Biochemist: Which surface of the target does this nanobody cover? The target is a DUF1488 domain-containing protein from Gammaproteobacteria, possibly a single domain of it.

Target sequence: MNQAILFNDDLHFNKQHDAWSFTGQVSGQKITIYFHSMQLKQLAEIDNYTKYDLEEITELWLEKNEPEDNEIHIEMR

Starting nanobody, numbered sequentially along the chain: EVQLLESGGGEVQPGGSLRLSCAASGFRYGFLEMSWYRQAPGKQREWVSVIFGGTLIDYAESVKGRFTISRDNAKNTLYLQMSSLRAEDTAVYYCAKGRYDPDIGFGDYWGQGTLVTVKP

Backbone model:
Amino acid sequence: MNQAILFNDDLHFNKQHDAWSFTGQVSGQKITIYFHSMQLKQLAEIDNYTKYDLEEITELWLEKNEPEDNEIHIEMR
Amino acid sequence: EVQLLESGGGEVQPGGSLRLSCAASGFRYGFLEMSWYRQAPGKQREWVSVIFGGTLIDYAESVKGRFTISRDNAKNTLYLQMSSLRAEDTAVYYCAKGRYDPDIGFGDYWGQGTLVTVKP
């Protein structure tokens, strides 16, 4: 993992972006992560097991990609 | 590495019941998307059921009302409770877990399958 991230405990549904979202710190910068998924949008809440899976996906994304404008957008199926 | 191991298959009479299990390992957390599929001899693999995010559940129309998907997060185990079994339910049943690869995107991990035979 070439870009370590420290996640904040702030997962919530962001109505403006129509996506579940949380934040973390990468190299001292606050980064906002958005998950775009028709299936996730149907969930009224996300349990801790699912939250941690989203964090793992973000870590894998960072192995090959860089945030743009302090944002990460992950398209899910 | 993610590993999925199905069990619980066997022979059963029409109208009978079986419970399939899928023991999952090799990931740190969660079961974002887990599914059951089946493949009858000479046919394409077909979707049976999904559980997404622990709470969003759906079924193929052919099994709705007869099959129940569930999971035990503490044991990292997915279940398929099958009831009112019919000859057409005869198939190898596969567990699948959603995967993410940063080069390819989203796909699935697959188990090796467990055979369910409903006798005529």

Structural biologist: It covers a mostly helical face, with hydrophobic residues such as Leu43, Ile57 and Leu60 alongside charged ones such as Asp53 and the terminal Arg77. All the structures and binding outcomes we discuss are computed predictions, not measurements.

Biochemist: What do L56N in CDR2 and R99V and D108Y in CDR3 do?

Structural biologist: They score about level with the start, which stays. Asn56 hydrogen-bonds to target Gln42, where leucine packed, and position 99 makes no steady contact either way. Tyr108 gives up a salt bridge to target Arg77, which also loses its bonds to binder Glu33 and Gly107.

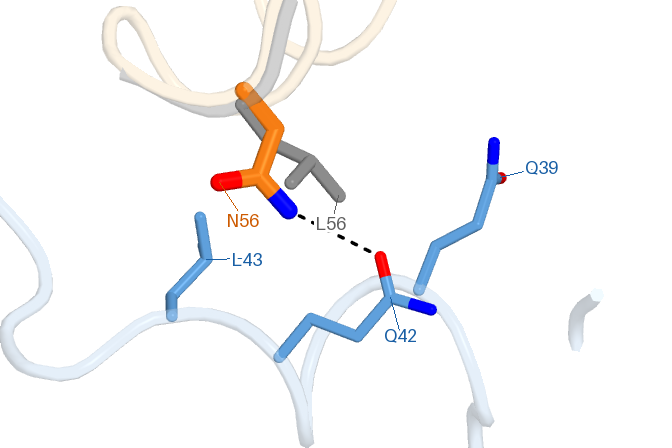
L56N beside target Gln39, Gln42 and Leu43, with the old side chain gray, the new one orange and the target blue. In every panel, a dashed line is a polar contact in that particular model; the text goes by what most predictions agree on, which may be fewer bonds.

Biochemist: How about G30A in CDR1, with P102V and F106E in CDR3?

Structural biologist: That variant is predicted to bind worse. Pro102 rested against target Leu60 and Lys64, and Phe106 against Ile57, Ile74 and Met76; neither replacement holds a contact. Charged glutamate probably suits that greasy patch poorly, though its effect isn't isolated.

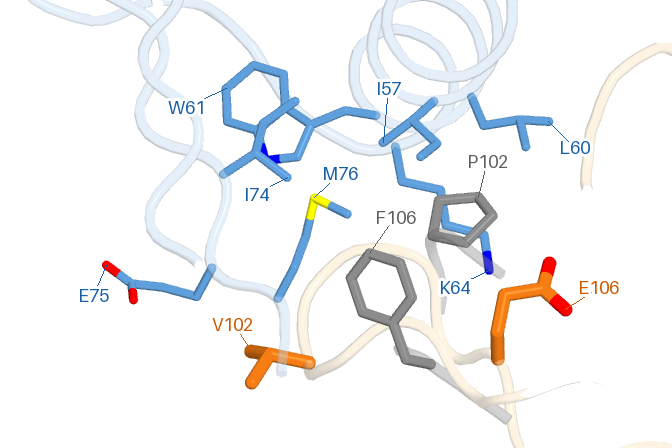
F106E and P102V with target Ile57, Leu60, Lys64, Ile74 and Met76.

Biochemist: And G30D, E33Q and K97H?

Structural biologist: They score below the start. The complex can't be placed reliably, so any explanation is inference: glutamine removes the charge Glu33 paired with target Arg77, and Asp30 puts an acid near the target's Asp53.

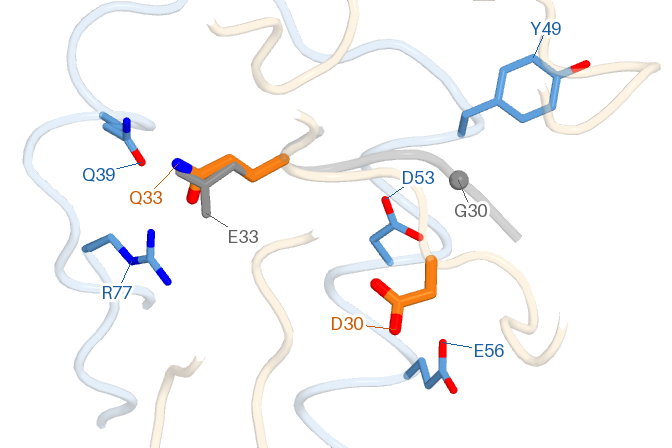
E33Q and G30D with target Gln39, Asp53 and Arg77.

Biochemist: What happens with the aromatic mutations R28Y, L32Y, E33W and D108W?

Structural biologist: They are computed to be unfavorable, again without a dependable structure. The rings cannot replace the salt bridges to target Glu59 and Arg77, and tyrosine may be too bulky where Leu32 met target Asp53 and Met76.

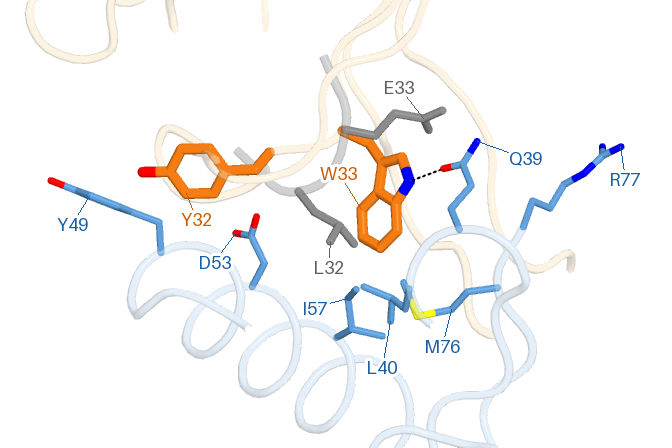
L32Y and E33W with target Asp53, Met76 and Arg77.

Biochemist: What about G30I, F52E, F106G and G107E?

Structural biologist: These score far below the start, and the binding arrangement is uncertain. Plausibly it hurts to remove both Phe52, which covered target Gln39, Leu40 and Leu43, and Phe106, which covered the patch around target Ile57.

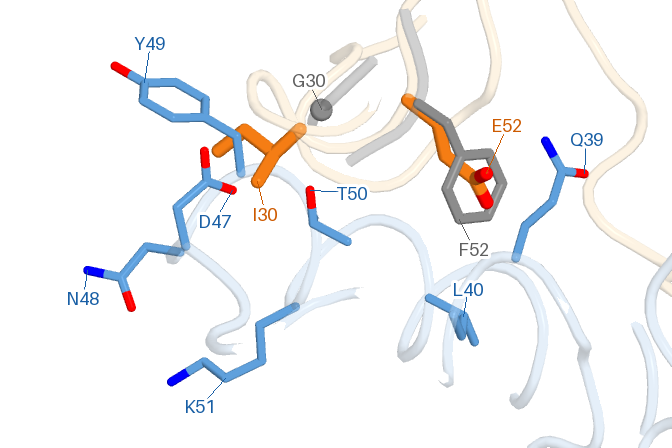
F52E and G30I laid onto the earlier design's pose, with target Gln39, Leu40 and Tyr49.

Biochemist: How do Y29S, L56S and D108Y fare?

Structural biologist: Predicted binding is essentially unchanged, so the start remains the best design so far. Ser29 keeps tyrosine's contact with target Tyr52 and adds a hydrogen bond to Asp53, while Ser56 loses most of leucine's packing. At target Arg77, Tyr108 substitutes packing and a hydrogen bond for the salt bridge, and binder Gly107 lets go.

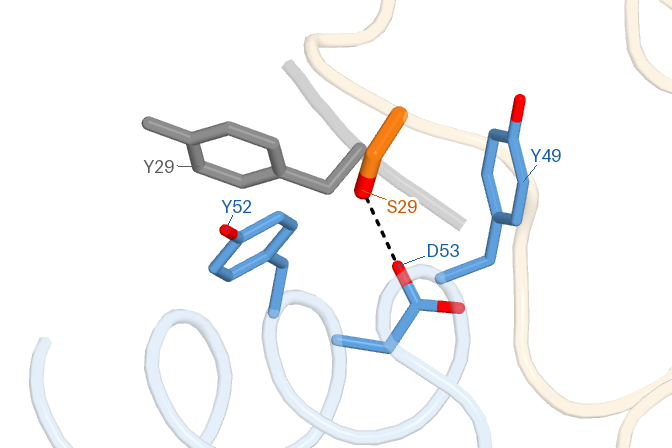
Y29S with target Tyr49, Tyr52 and Asp53.

Biochemist: And Y29S combined with F31N and G53A?

Structural biologist: This trial scores above the start, and all three mutations carry forward. Phe31 had no steady contact, whereas Asn31 hydrogen-bonds to target Asp47 and Thr50, lies against Tyr49 and reaches Asp53 through its backbone. Ser29 bonds to target Asp53 and the Tyr49 backbone, and binder Ala53 meets target Thr50. Small hydrogen-bonding side chains seem to suit this polar stretch.

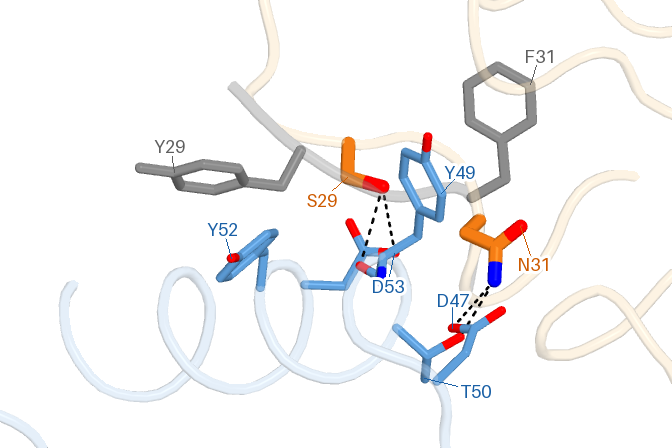
Y29S and F31N with target Asp47, Tyr49, Thr50 and Asp53.

Biochemist: From there, what do N31L, F52Y and L56I do?

Structural biologist: They are computed to be roughly neutral and aren't kept. Leu31 loses asparagine's side-chain hydrogen bonds but retains the backbone bond to target Asp53. Tyr52 covers target Gln39 and Leu40 as phenylalanine did, and Ile56 still touches target Leu43.

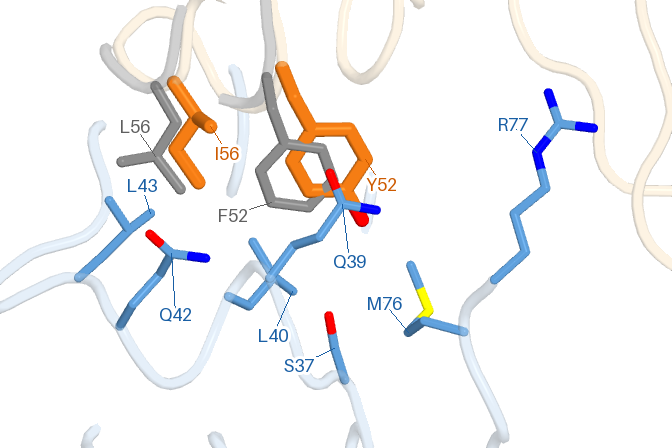
F52Y and L56I with target Gln39, Leu40, Gln42 and Leu43.

Biochemist: What about S29R, G98E and Y100V?

Structural biologist: That combination is predicted to bind far worse. Tyr100 spanned target Ile57, Leu60 and Trp61, while the smaller valine reaches only Ile57. Arg29 loses serine's hydrogen bonds, and the nanobody shifts. Glu98 gains a salt bridge to target Arg77, apparently too little to compensate.

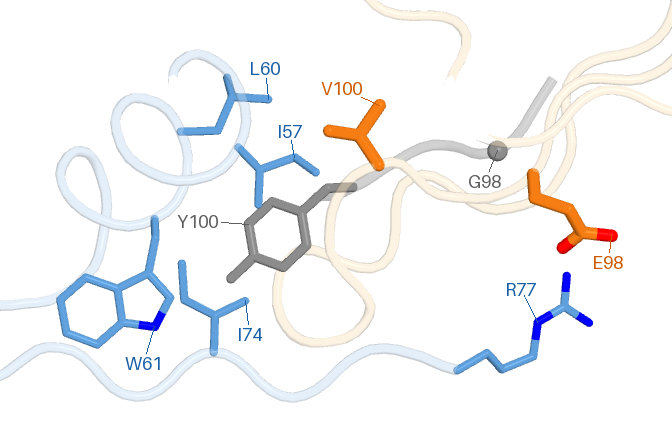
Y100V and G98E with target Ile57, Leu60, Trp61 and Arg77.

Biochemist: And L56S, D103S and D108E?

Structural biologist: They are computed to be favorable and join the best design so far. Ser56 retains contact with target Leu43, Ser103 gives up the salt bridge to target Lys64, and the longer Glu108 adds packing to its bridge with target Arg77. The nanobody resettles, bringing its Leu32 onto target Leu54 and Ile57 and its Gly30 backbone to target Glu56. That new fit may explain the gain.

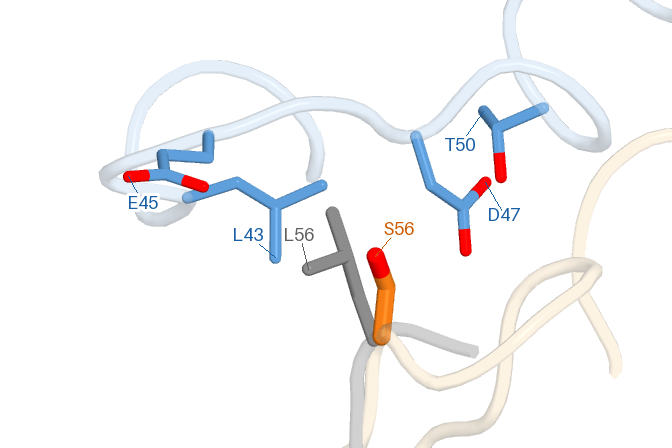
L56S with target Leu43, Asp47 and Thr50, the old binder laid onto the new pose.

Biochemist: How do G98W, S103Y and F106W compare?

Structural biologist: They score far below the best design so far. Each ring finds target partners: Arg77 for Trp98, Lys64 for Tyr103, and Ile57 and Met76 for Trp106. But the nanobody moves, losing those recent Gly30 and Leu32 contacts. Extra bulk in CDR3 may unseat CDR1.

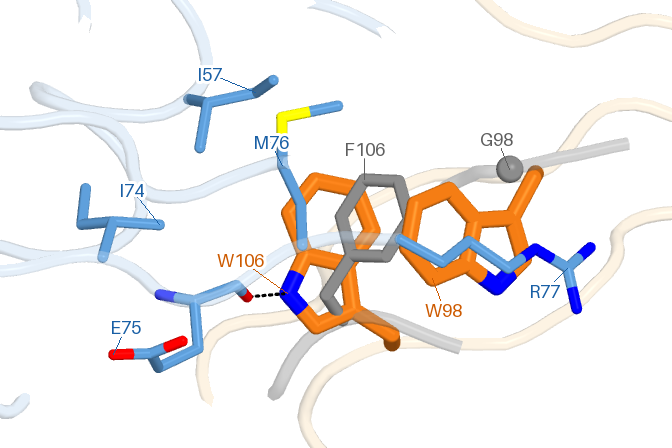
F106W and G98W with target Ile57, Glu75, Met76 and Arg77.

Biochemist: What comes of G30R, G54R, G98E and P102A?

Structural biologist: This variant is predicted to bind better, and all four mutations stay. Arg30 leans on target Tyr49, its backbone bonding to Asp53 instead of Glu56. Glu98 pairs with target Arg77, Ala102 touches target Glu63 as well as Leu60, and Arg54 has no steady partner. As the nanobody shifts, its Arg28 gains a salt bridge to target Glu56. Complementary charges may help, but G98E also appeared in a much poorer variant, so the credit belongs to the set.

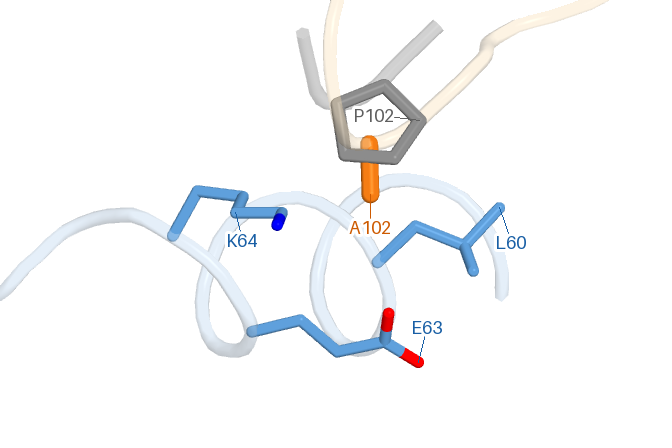
P102A with target Leu60, Glu63 and Lys64.

Biochemist: What about R28P, S29G and L32I, all in CDR1?

Structural biologist: They are computed to be strongly unfavorable. Pro28 loses arginine's salt bridges to target Glu56 and Glu59, and Gly29 makes no steady contact. Ile32 still meets target Ile57, but both it and binder Arg30 lose their backbone bonds to target Asp53. New salt bridges from Arg30 in the shifted complex apparently don't make up for this.

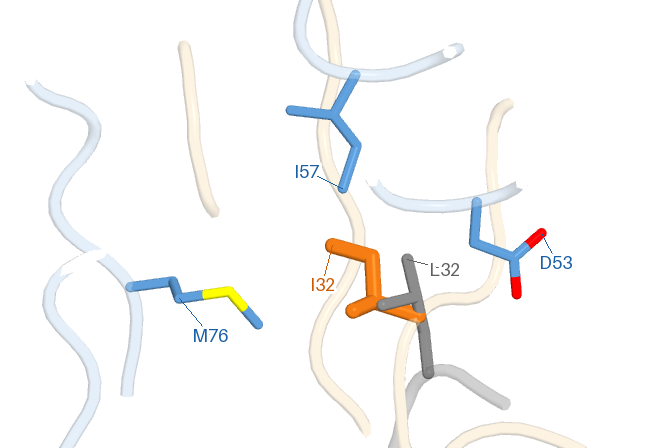
L32I with target Asp53, Ile57 and Met76.

Biochemist: And R28P with S103D and E108D?

Structural biologist: Predicted binding is far worse, with no trustworthy placement. Both aspartates restore starting residues, and R28P recurs from the previous trial. That casts suspicion on losing the arginine or constraining the loop with proline, without proving either.

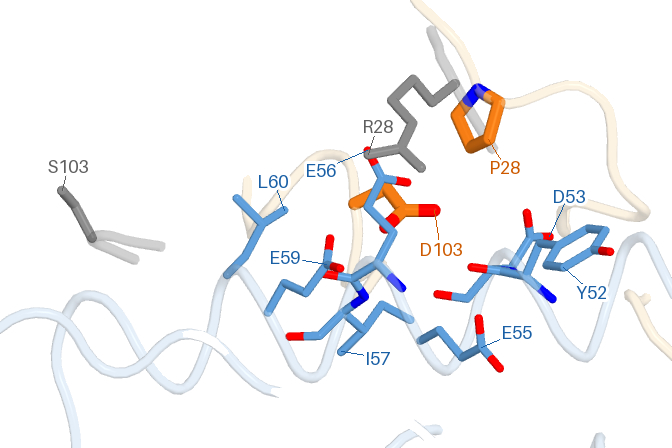
R28P and S103D laid onto the earlier design's pose, with target Glu56, Glu59 and Leu60.

Biochemist: How do N31L, A53G and A102S fare?

Structural biologist: They score far below the best design so far. Leu31 loses the hydrogen bonds to target Asp47 and Thr50, and Gly53 loses alanine's packing against target Leu43, although Ser102 adds a bond to target Glu63. N31L was tolerated earlier in different company, so it can't simply take the blame.

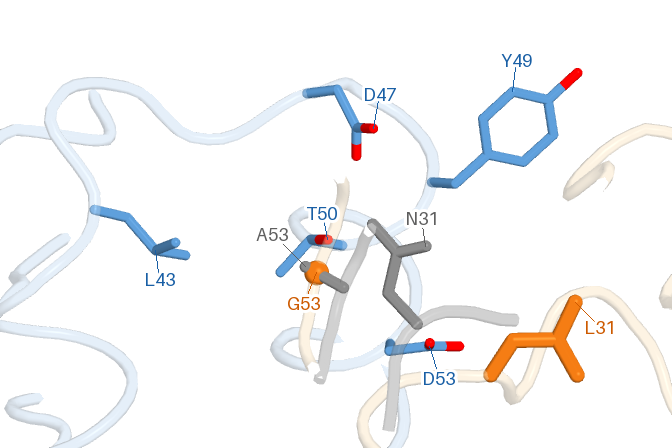
N31L and A53G with target Leu43, Asp47, Tyr49 and Thr50.

Biochemist: What about R30G, Y100L, A102R and S103K?

Structural biologist: This variant is predicted to bind far worse, and its contacts can't be read reliably. Leucine may cover less of the target's hydrophobic patch than Tyr100 did, Gly30 has no side chain for target Tyr49, and the new positive charges could repel target Lys64.

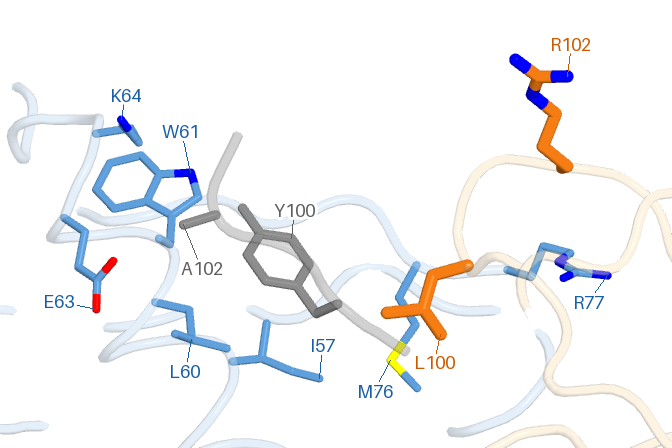
Y100L and A102R laid onto the earlier design's pose, with target Ile57, Leu60, Trp61 and Lys64.

Biochemist: Which design is best overall?

Structural biologist: The one carrying Y29S, G30R, F31N, G53A, G54R, L56S, G98E, P102A, D103S and D108E. It is predicted to bind far better than the start, with a confidently modelled interface.

Final sequence: EVQLLESGGGEVQPGGSLRLSCAASGFRSRNLEMSWYRQAPGKQREWVSVIFARTSIDYAESVKGRFTISRDNAKNTLYLQMSSLRAEDTAVYYCAKERYDASIGFGEYWGQGTLVTVKP

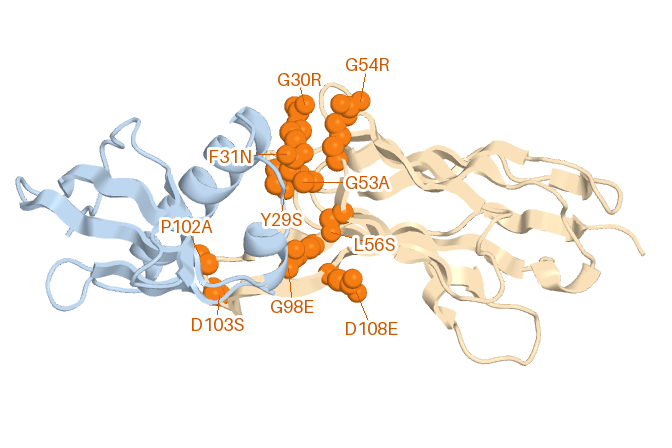
The whole final complex, target pale blue and binder pale orange, with side chains that differ from the start as orange spheres.

Biochemist: So what does this target want from a binder?

Structural biologist: The predictions favor aromatic side chains on its hydrophobic patches: binder Phe52 over target Leu40 and Leu43, Tyr100 across Ile57, Leu60 and Trp61, and Phe106 on Ile57 and Met76. In CDR1 they favor backbone bonds from positions 30 to 32 to target Asp53, a polar Asn31 for target Asp47 and Thr50, and a hydrophobic Leu32 for target Ile57. Matching charges complete the interface, with binder Arg28 facing target Glu56 and Glu59, and binder Glu33 and Glu98 facing target Arg77.

Since the mutations come in groups, each preference is an inference. Position 56 looks tolerant, but the predictions argue against shrinking or charging the aromatic anchors, putting proline at 28, or crowding the loops with several large rings at once.